A nanobody against the N-terminal cyclin domain of Drosophila cyclin A

The starting design is a 123-residue nanobody (VHH) that sets all three CDR loops against several helices and an adjoining loop of its target, the cyclin N-terminal domain of G2/mitotic-specific cyclin-A from Drosophila melanogaster. Every structure and binding effect here is computed, not measured.

Target sequence: DILEYFRESEKKHRPKPLYMRRQKDISHNMRSILIDWLVEVSEEYKLDTETLYLSVFYLDRFLSQMAVVRSKLQLVGTAAMYIAAKYEEIYPPEVGEFVFLTDDSYTKAQVLRMEQVILKILSFDLC

Starting binder sequence: DVQLVESGGGLVQPGGSLRLSCAASGFTFGARYMGWFRQAPGKEREFIGAITAFGGRPFYAISEKGRFTISRDNSKNTLYLQMNSLRPEDTAVYYCAKASGIFPFSESDYDYWGQGTLVTVSS

Backbone model:
Amino acid sequence: DILEYFRESEKKHRPKPLYMRRQKDISHNMRSILIDWLVEVSEEYKLDTETLYLSVFYLDRFLSQMAVVRSKLQLVGTAAMYIAAKYEEIYPPEVGEFVFLTDDSYTKAQVLRMEQVILKILSFDLC
Amino acid sequence: DVQLVESGGGLVQPGGSLRLSCAASGFTFGARYMGWFRQAPGKEREFIGAITAFGGRPFYAISEKGRFTISRDNSKNTLYLQMNSLRPEDTAVYYCAKASGIFPFSESDYDYWGQGTLVTVSS
């Protein structure tokens, strides 16, 4: 199973990123938990493995630029996957589906607002 | 109305086994991380472990020594705790709890709790 391989590969081969030394409220373990959740979401919605990879890429780019409190980490991950799905999926889930998956931990407005912040960070990170 | 109802507690001899159940209602059970805690008399509530959403991968407190197994059956909206090789120090009220997010490490990470079921391990 390619999703199991990805999950195991991330755990085994992921170096401790430099940006985690600058994060005050989140840890490498919390990133791993979030990624495990994103894998579960991708399996539930049968998303392409490229969508999952892109989600993690967007998440890591964002975390390299922005300090995040733990209460917002899942929001960042949720919005990152929403962006990735719109780019990679033929039939991407609606934002409301992503809100549902967090069990309403965040509102639709919060996810859409975080999406805009992430997109802005990504456009400035053209190098 | 979120409700969590534990069952399966009782008196068991040392070395025995017991399976606890937690019936859940009032929320989308399969979308939520769930946890098990226990509270021995006169002690603070202690985290046992949790299980992730959907198909569910369990994880346990560092102090857990592999005698307990957490599982879920989403078709029945039920959380389970299988306890083996029970010892008198396992005597406690056992609680199931609904996590408020995906970082379910302490009491404050859970927003709804069951009433508890008593497990007594004694000769």

Numbering is sequential along each chain and follows no antibody scheme. In CDR3, binder Ile102, Phe103 and Phe105 cover a largely hydrophobic patch formed by target Met30, Ile33, Leu34, Trp37, Leu73 and Gln74. From CDR1, binder Tyr33 also meets target Trp37, and binder Thr28 rests on target Phe100. Binder Arg32 and Lys98 both form salt bridges with target Asp103. In CDR2, binder Phe54 lies along the acidic helix bearing target Glu40 and Glu44, while binder Arg57 pairs with target Asp36 near the like charges of target Arg7 and Lys11.

Each design mutates the incumbent, the best binder so far, and mutations carry forward only when their design replaces it.

Design 1. A53G and F54R change CDR2, where Ala53 grazes target Glu40 and Phe54 lies against target Glu40, Val41, Glu44 and Leu101. What the pair does to predicted binding is weaken it. No reliable pose emerges, so there are no new contacts to read. Losing the aromatic ring may matter, but the two mutations are not separated.

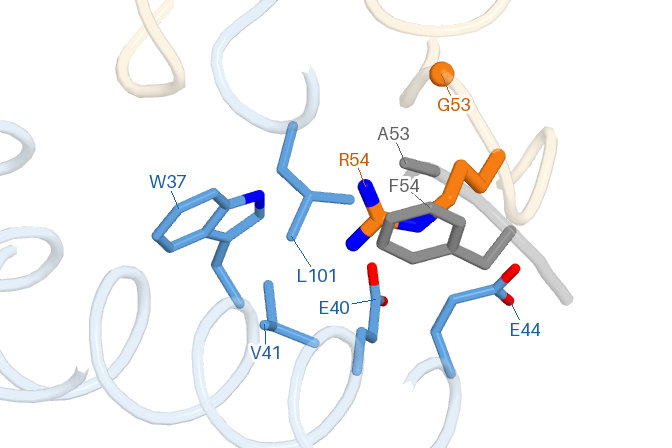
F54R and A53G beside target Trp37, Glu40, Val41, Glu44 and Leu101, with old side chains gray, new ones orange and target residues blue. In every panel, a dashed line is a polar contact in that particular model; only those that persist from model to model count as bonds in the text.

Design 2. F103M replaces the CDR3 ring that covers target Met30, Ile33 and Leu73. Summary for F103M: a neutral change in the prediction, so the start remains the incumbent. Met103 keeps target Met30 and Leu73 but lets go of Ile33. A flexible hydrophobic chain can apparently do much of the ring's work.

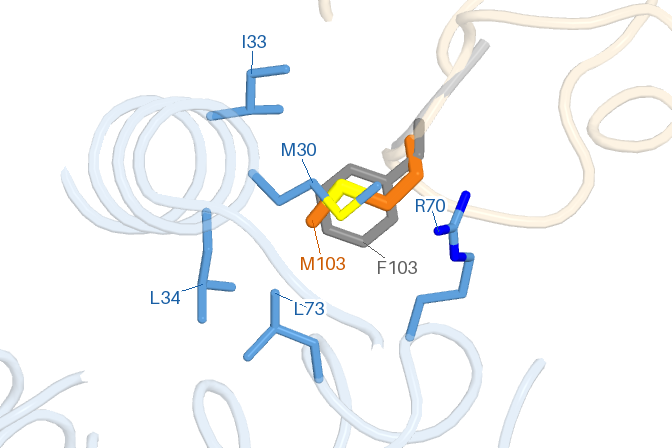
F103M among target Met30, Ile33, Leu34, Arg70 and Leu73.

Design 3. S100K lengthens a CDR3 residue whose backbone hydrogen-bonds to target Ser105. The resulting design is predicted to bind more tightly than the incumbent, and S100K is carried forward. The backbone bond persists, and binder Thr52 gains a hydrogen bond to target Glu40. Positive charge may suit the nearby target Asp103 and Asp104, although the lysine shows no salt bridge.

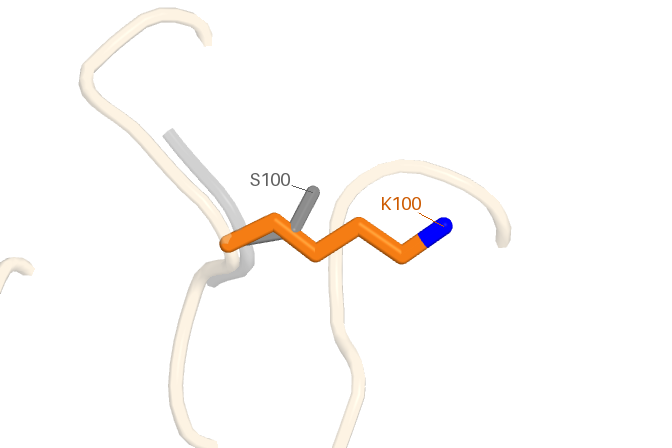
S100K, with no target residue close enough to be drawn.

Design 4. R32H alters the CDR1 arginine that leans on target Asp103 and pairs with its charge. What R32H does to modelled binding is weaken it. His32 hydrogen-bonds to that aspartate, but the salt bridge is gone, and binder Tyr33 leaves target Trp37. A shorter, mostly neutral side chain is probably a poorer partner for the carboxylate.

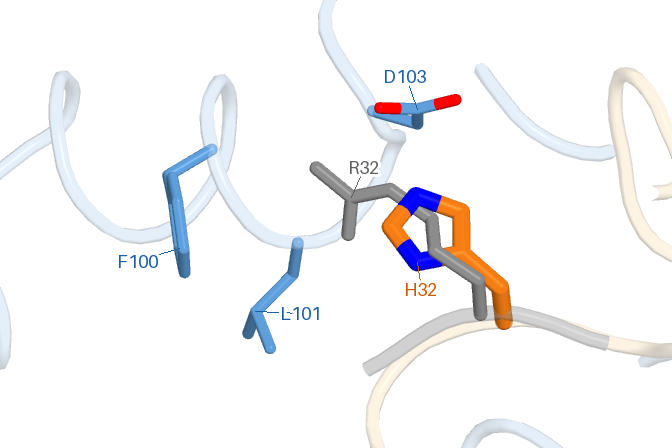
R32H beside target Phe100, Leu101 and Asp103.

Design 5. T52N changes the CDR2 threonine that touches and hydrogen-bonds to target Glu40. Summary for T52N: no real computed change, and it is not kept. Asn52 hardly reaches the glutamate, but the backbone of binder Gly55 now bonds to it, which may offset the loss.

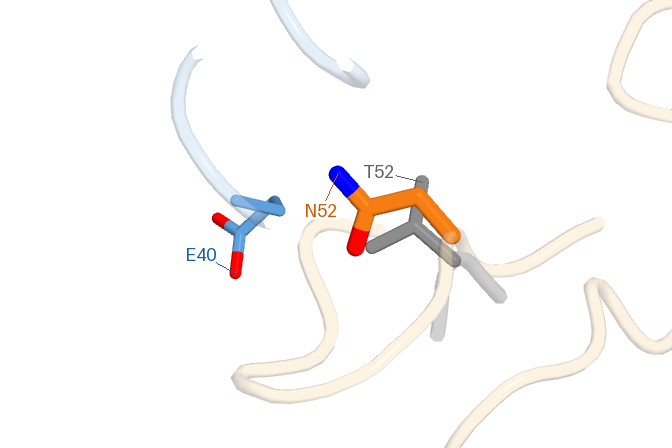
T52N beside target Glu40.

Design 6. A53G and G56Q alter CDR2, where Ala53 only brushes target Glu40 and Gly56 has no lasting contact. The result is predicted to be a far tighter binder than the incumbent, and both mutations are carried forward. Neither new residue does more than skim target Glu40. Elsewhere, binder Ala31 meets target Phe100, binder Arg32 bonds to the backbone of target Leu101, and the binder Gly55 backbone bonds to target Glu40, while binder Arg57 loses its salt bridge to target Asp36. The benefit may come from reseating the loops, and neither mutation can be credited alone.

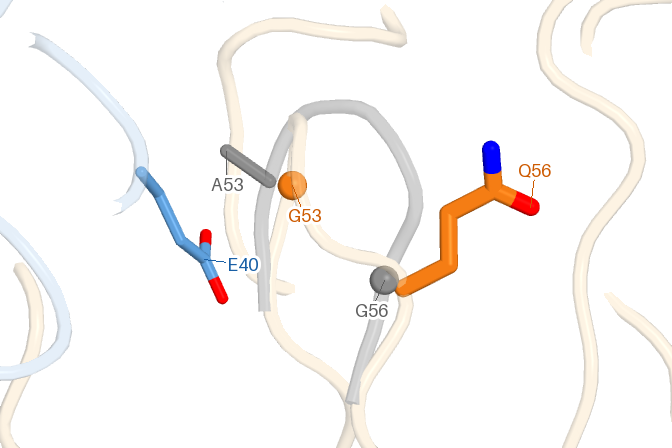
A53G and G56Q near target Glu40.

Design 7. K100N replaces the lysine whose backbone bonds to target Ser105. What K100N is expected to do to binding is weaken it. Asn100 retains only a glancing contact there, and the bonds from binder Arg32 to target Leu101 and from binder Gly55 to target Glu40 disappear. Lost charge and lost hydrogen bonds could both contribute.

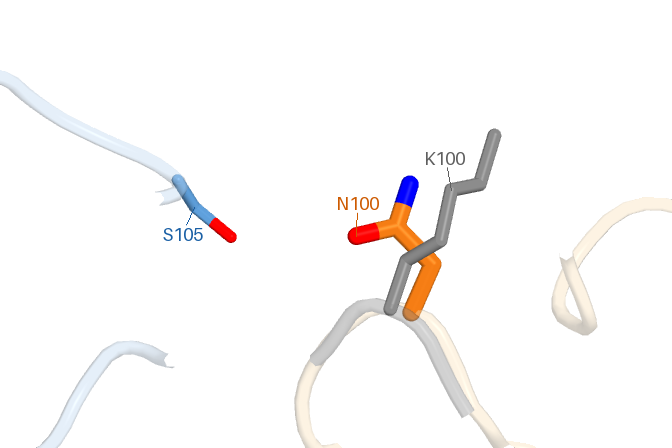
K100N near target Ser105.

Design 8. R32W and K98R change both partners of target Asp103; binder Arg32 also bonds to the backbone of target Phe100 and Leu101. Summary for the pair: a large predicted setback. The binder cannot be placed with confidence. Tryptophan cannot form a salt bridge, which fits design 4, but K98R may share the blame.

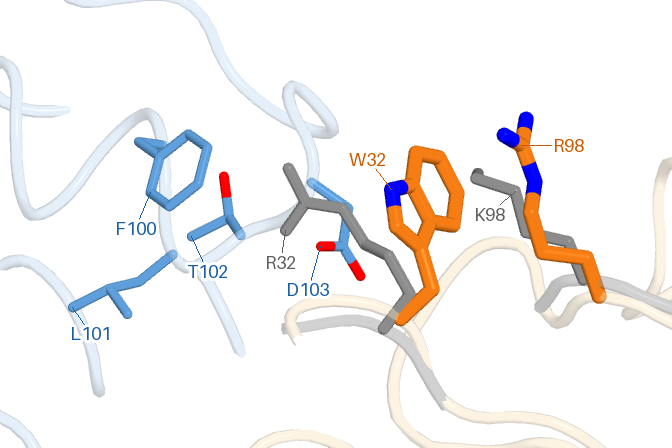
R32W and K98R with target Phe100, Leu101, Thr102 and Asp103.

Design 9. A31V enlarges a CDR1 residue resting on target Phe100, and F103W enlarges the ring on target Met30, Ile33 and Leu73. The result is modelled as about as tight a binder as the incumbent, which stays. Val31 adds target Asp103, while Trp103 adds target Gln74 and a bond to the backbone of target Met30. Binder Arg32 switches backbone partners and binder Phe54 leaves target Glu40, so gains and losses may cancel.

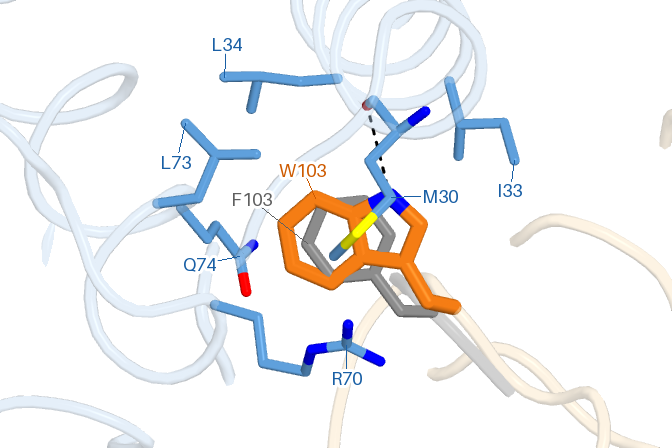
F103W among target Met30, Ile33, Leu34, Arg70, Leu73 and Gln74.

Design 10. K100H replaces the lysine that contacts target Ser105 through its backbone. What K100H does to predicted binding is strengthen it, and the mutation is carried forward. His100 fits against target Asp103 and Ser105 and hydrogen-bonds to the aspartate's backbone, though binder Arg32 loses its bond to target Leu101. A close fit to this loop seems worth more than a full positive charge.

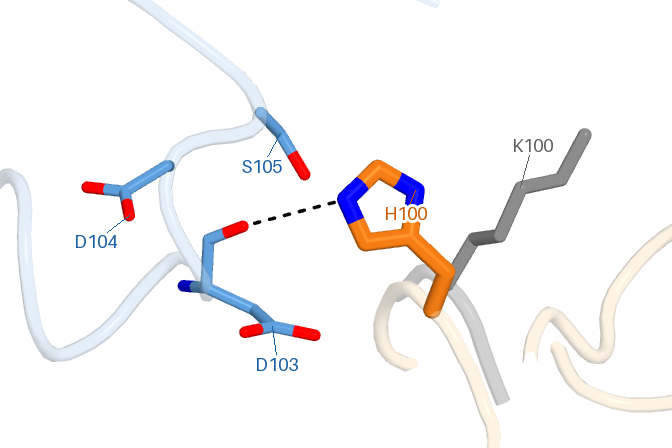
K100H beside target Asp103, Asp104 and Ser105.

Design 11. F54K removes the ring now lying on target Glu40, Glu44, Tyr45 and Leu101. Summary for F54K: computationally neutral, and not retained. Lys54 gives up target Tyr45 and Leu101, but runs along target Glu40, Glu43 and Glu44 and forms a salt bridge with the last. Polar interactions appear to repay the lost hydrophobic contact.

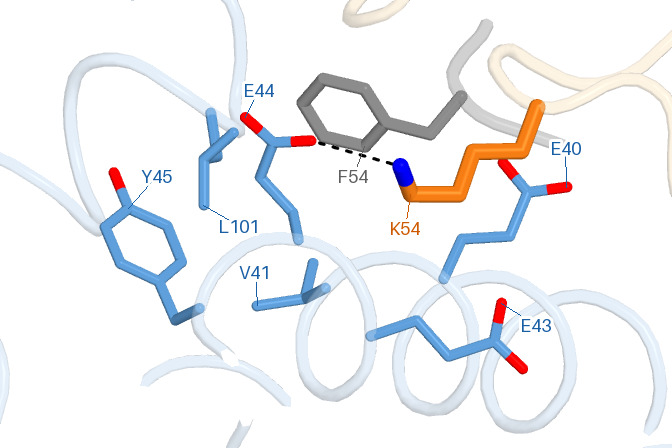
F54K with target Glu40, Val41, Glu43, Glu44, Tyr45 and Leu101.

Design 12. G55R adds a side chain where the CDR2 backbone bonds to target Glu40. The result is a far looser predicted binder than the incumbent. Arg55 keeps that bond and forms salt bridges with target Asp36 and Glu43, while binder Thr52 no longer presses on target Glu40. The contacts do not explain so large a loss; stripping water from the charged groups is one possible cost.

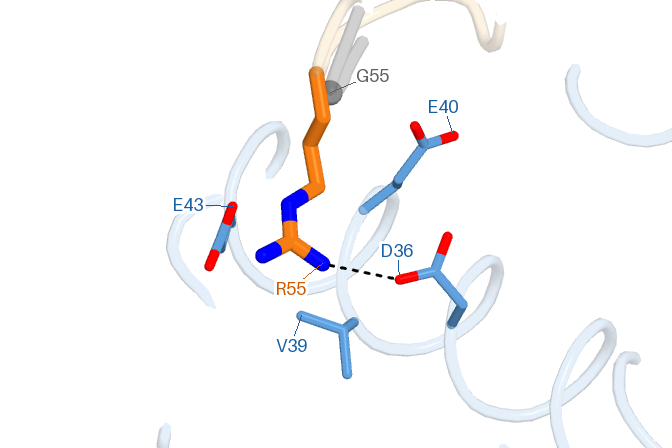
G55R near target Asp36, Val39, Glu40 and Glu43.

Design 13. A31L changes the alanine on target Phe100, and P104F replaces a CDR3 proline with no consistent target contact. What these do to computed binding is weaken it. Leu31 covers target Phe100 and Leu101, and Phe104 reaches target Ile33. Binder Thr28 loses its contact with target Phe100 and binder Arg32 its hydrogen bond there, suggesting that leucine crowds its neighbors, though its effect is not isolated.

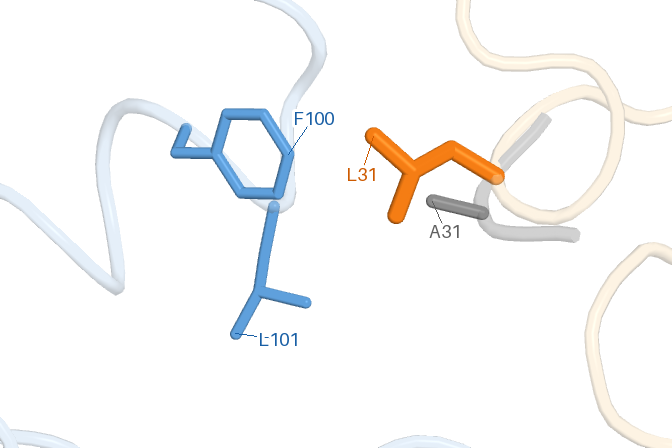
A31L beside target Phe100 and Leu101.

Design 14. G55L replaces the glycine bonded to target Glu40, and P104F again replaces the unengaged proline. Summary for this pair: a neutral change in predicted binding, with neither kept. Leu55 preserves the backbone bond and lies on target Val39, Glu40 and Glu43, while Phe104 meets target Ile33. Position 55 seems able to hold a large side chain, so bulk alone is unlikely to explain design 12.

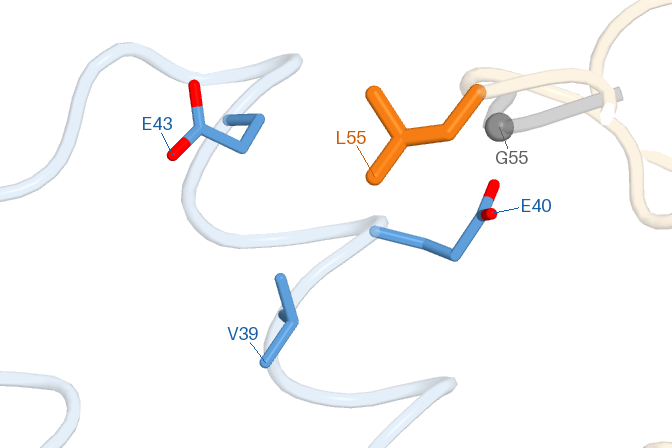
G55L beside target Val39, Glu40 and Glu43.

Design 15. G101H puts a ring on a CDR3 glycine that grazes target Gln74. The resulting binder is expected to be looser than the incumbent. His101 only brushes target Gln74 and Ser105, and binder His100 loses its snug fit against target Asp103 and Ser105. Glycine probably provides the room or backbone shape that its neighbor needs.

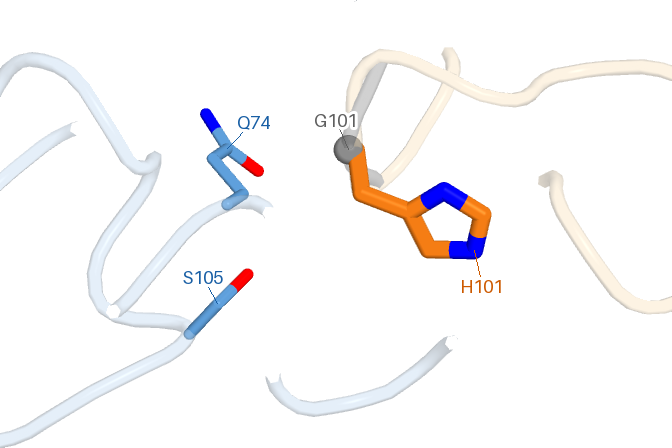
G101H near target Gln74 and Ser105.

Design 16. T52H replaces the threonine bonded to target Glu40, and R57Y removes a positive charge near target Arg7. What the pair does to modelled binding is weaken it greatly. With no dependable pose, the cause stays unresolved. Any relief of charge repulsion is apparently outweighed, perhaps by the difficulty of fitting two rings into CDR2.

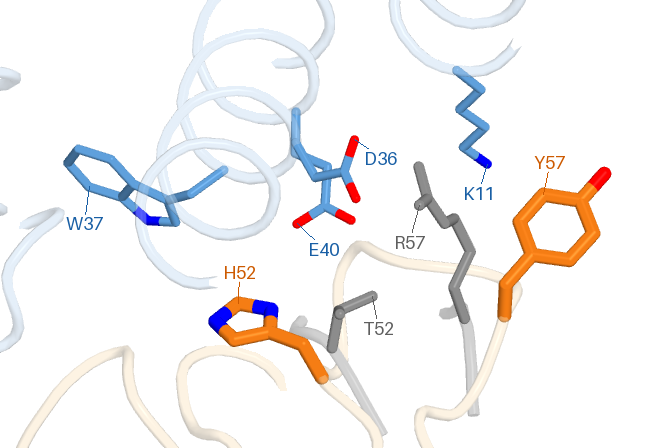
T52H and R57Y with target Lys11, Asp36, Trp37 and Glu40.

Design 17. Y33R replaces the CDR1 ring resting against target Trp37. Summary for Y33R: a predicted setback. Arg33 still touches the tryptophan and adds a salt bridge to target Glu40, while binder His100 loses its bond to the backbone of target Asp103. An aromatic partner probably suits this hydrophobic edge better than a charged one.

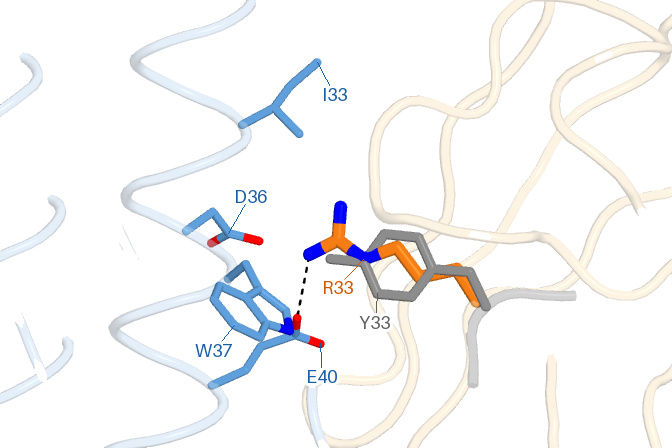
Y33R among target Ile33, Asp36, Trp37 and Glu40.

Design 18. Q56R changes a residue that skims target Glu40, and D111Y removes a CDR3 negative charge near target Asp103. The result is computed to bind far more loosely than the incumbent. Arg56 forms salt bridges with target Glu43 and Glu44, and Tyr111 finds no stable partner. Binder His100 loses its hold on target Asp103, which may contribute, but either mutation could be responsible.

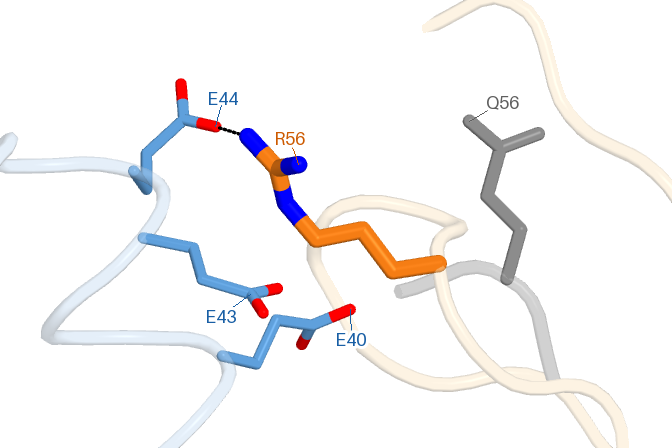
Q56R near target Glu40, Glu43 and Glu44.

Design 19. I102W enlarges the CDR3 side chain seated against target Leu34, Trp37 and Gln74. What I102W does to predicted binding is weaken it sharply. Trp102 keeps those partners and spreads onto target Met30, Ile33 and Leu73, while binder His100 loses part of its grip on the target loop. The indole may be too large to settle in without displacing the rest of CDR3.

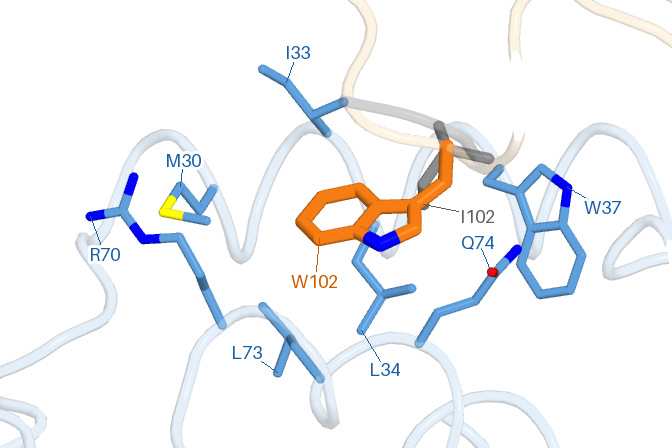
I102W among target Met30, Ile33, Leu34, Trp37, Arg70, Leu73 and Gln74.

The best overall is design 10, which carries A53G, G56Q and S100H relative to the start, the last reached by way of lysine. It is predicted to bind far better than the starting design, and its interface is modelled with confidence.

Final binder sequence: DVQLVESGGGLVQPGGSLRLSCAASGFTFGARYMGWFRQAPGKEREFIGAITGFGQRPFYAISEKGRFTISRDNSKNTLYLQMNSLRPEDTAVYYCAKAHGIFPFSESDYDYWGQGTLVTVSS

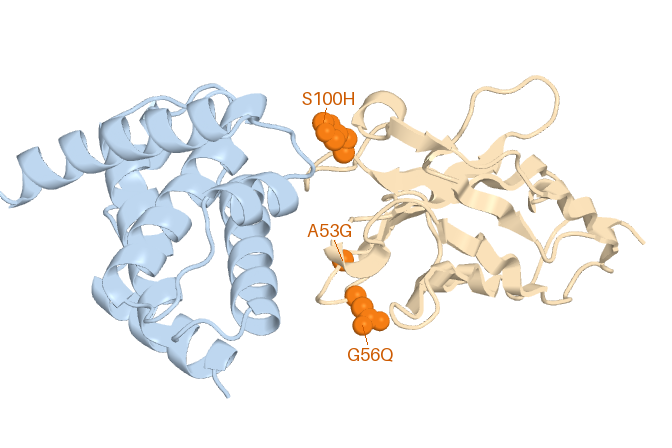
The whole final complex, with the target pale blue, the binder pale orange and the side chains that differ from the start as orange spheres.

On the patch around target Met30, Ile33 and Trp37, the predictions favor hydrophobic side chains of suitable size. Binder position 102 prefers isoleucine to tryptophan, and position 33 prefers tyrosine to arginine. Binder position 103, supported by Phe105, is more forgiving, accepting methionine or, alongside A31V, tryptophan.

At the loop around target Asp103, the predictions favor keeping the salt bridges from binder Arg32 and Lys98, although only Arg32 is tested alone. Histidine is the best residue tried at binder position 100, with glycine beside it at 101. Small side chains at binder positions 28 and 31 suffice to cover target Phe100.

Along the acidic helix, the favored CDR2 has Gly53 and Gln56 together, with binder Thr52 and the Gly55 backbone bonding to target Glu40, and either phenylalanine or lysine at binder position 54. The predictions argue against adding arginine merely to match these acids: it fares worse alone at binder positions 33 and 55, and in paired mutations at 54 and 56. They also argue against extra bulk at binder positions 101 and 102. On this target, more contacts and salt bridges do not by themselves mean tighter predicted binding.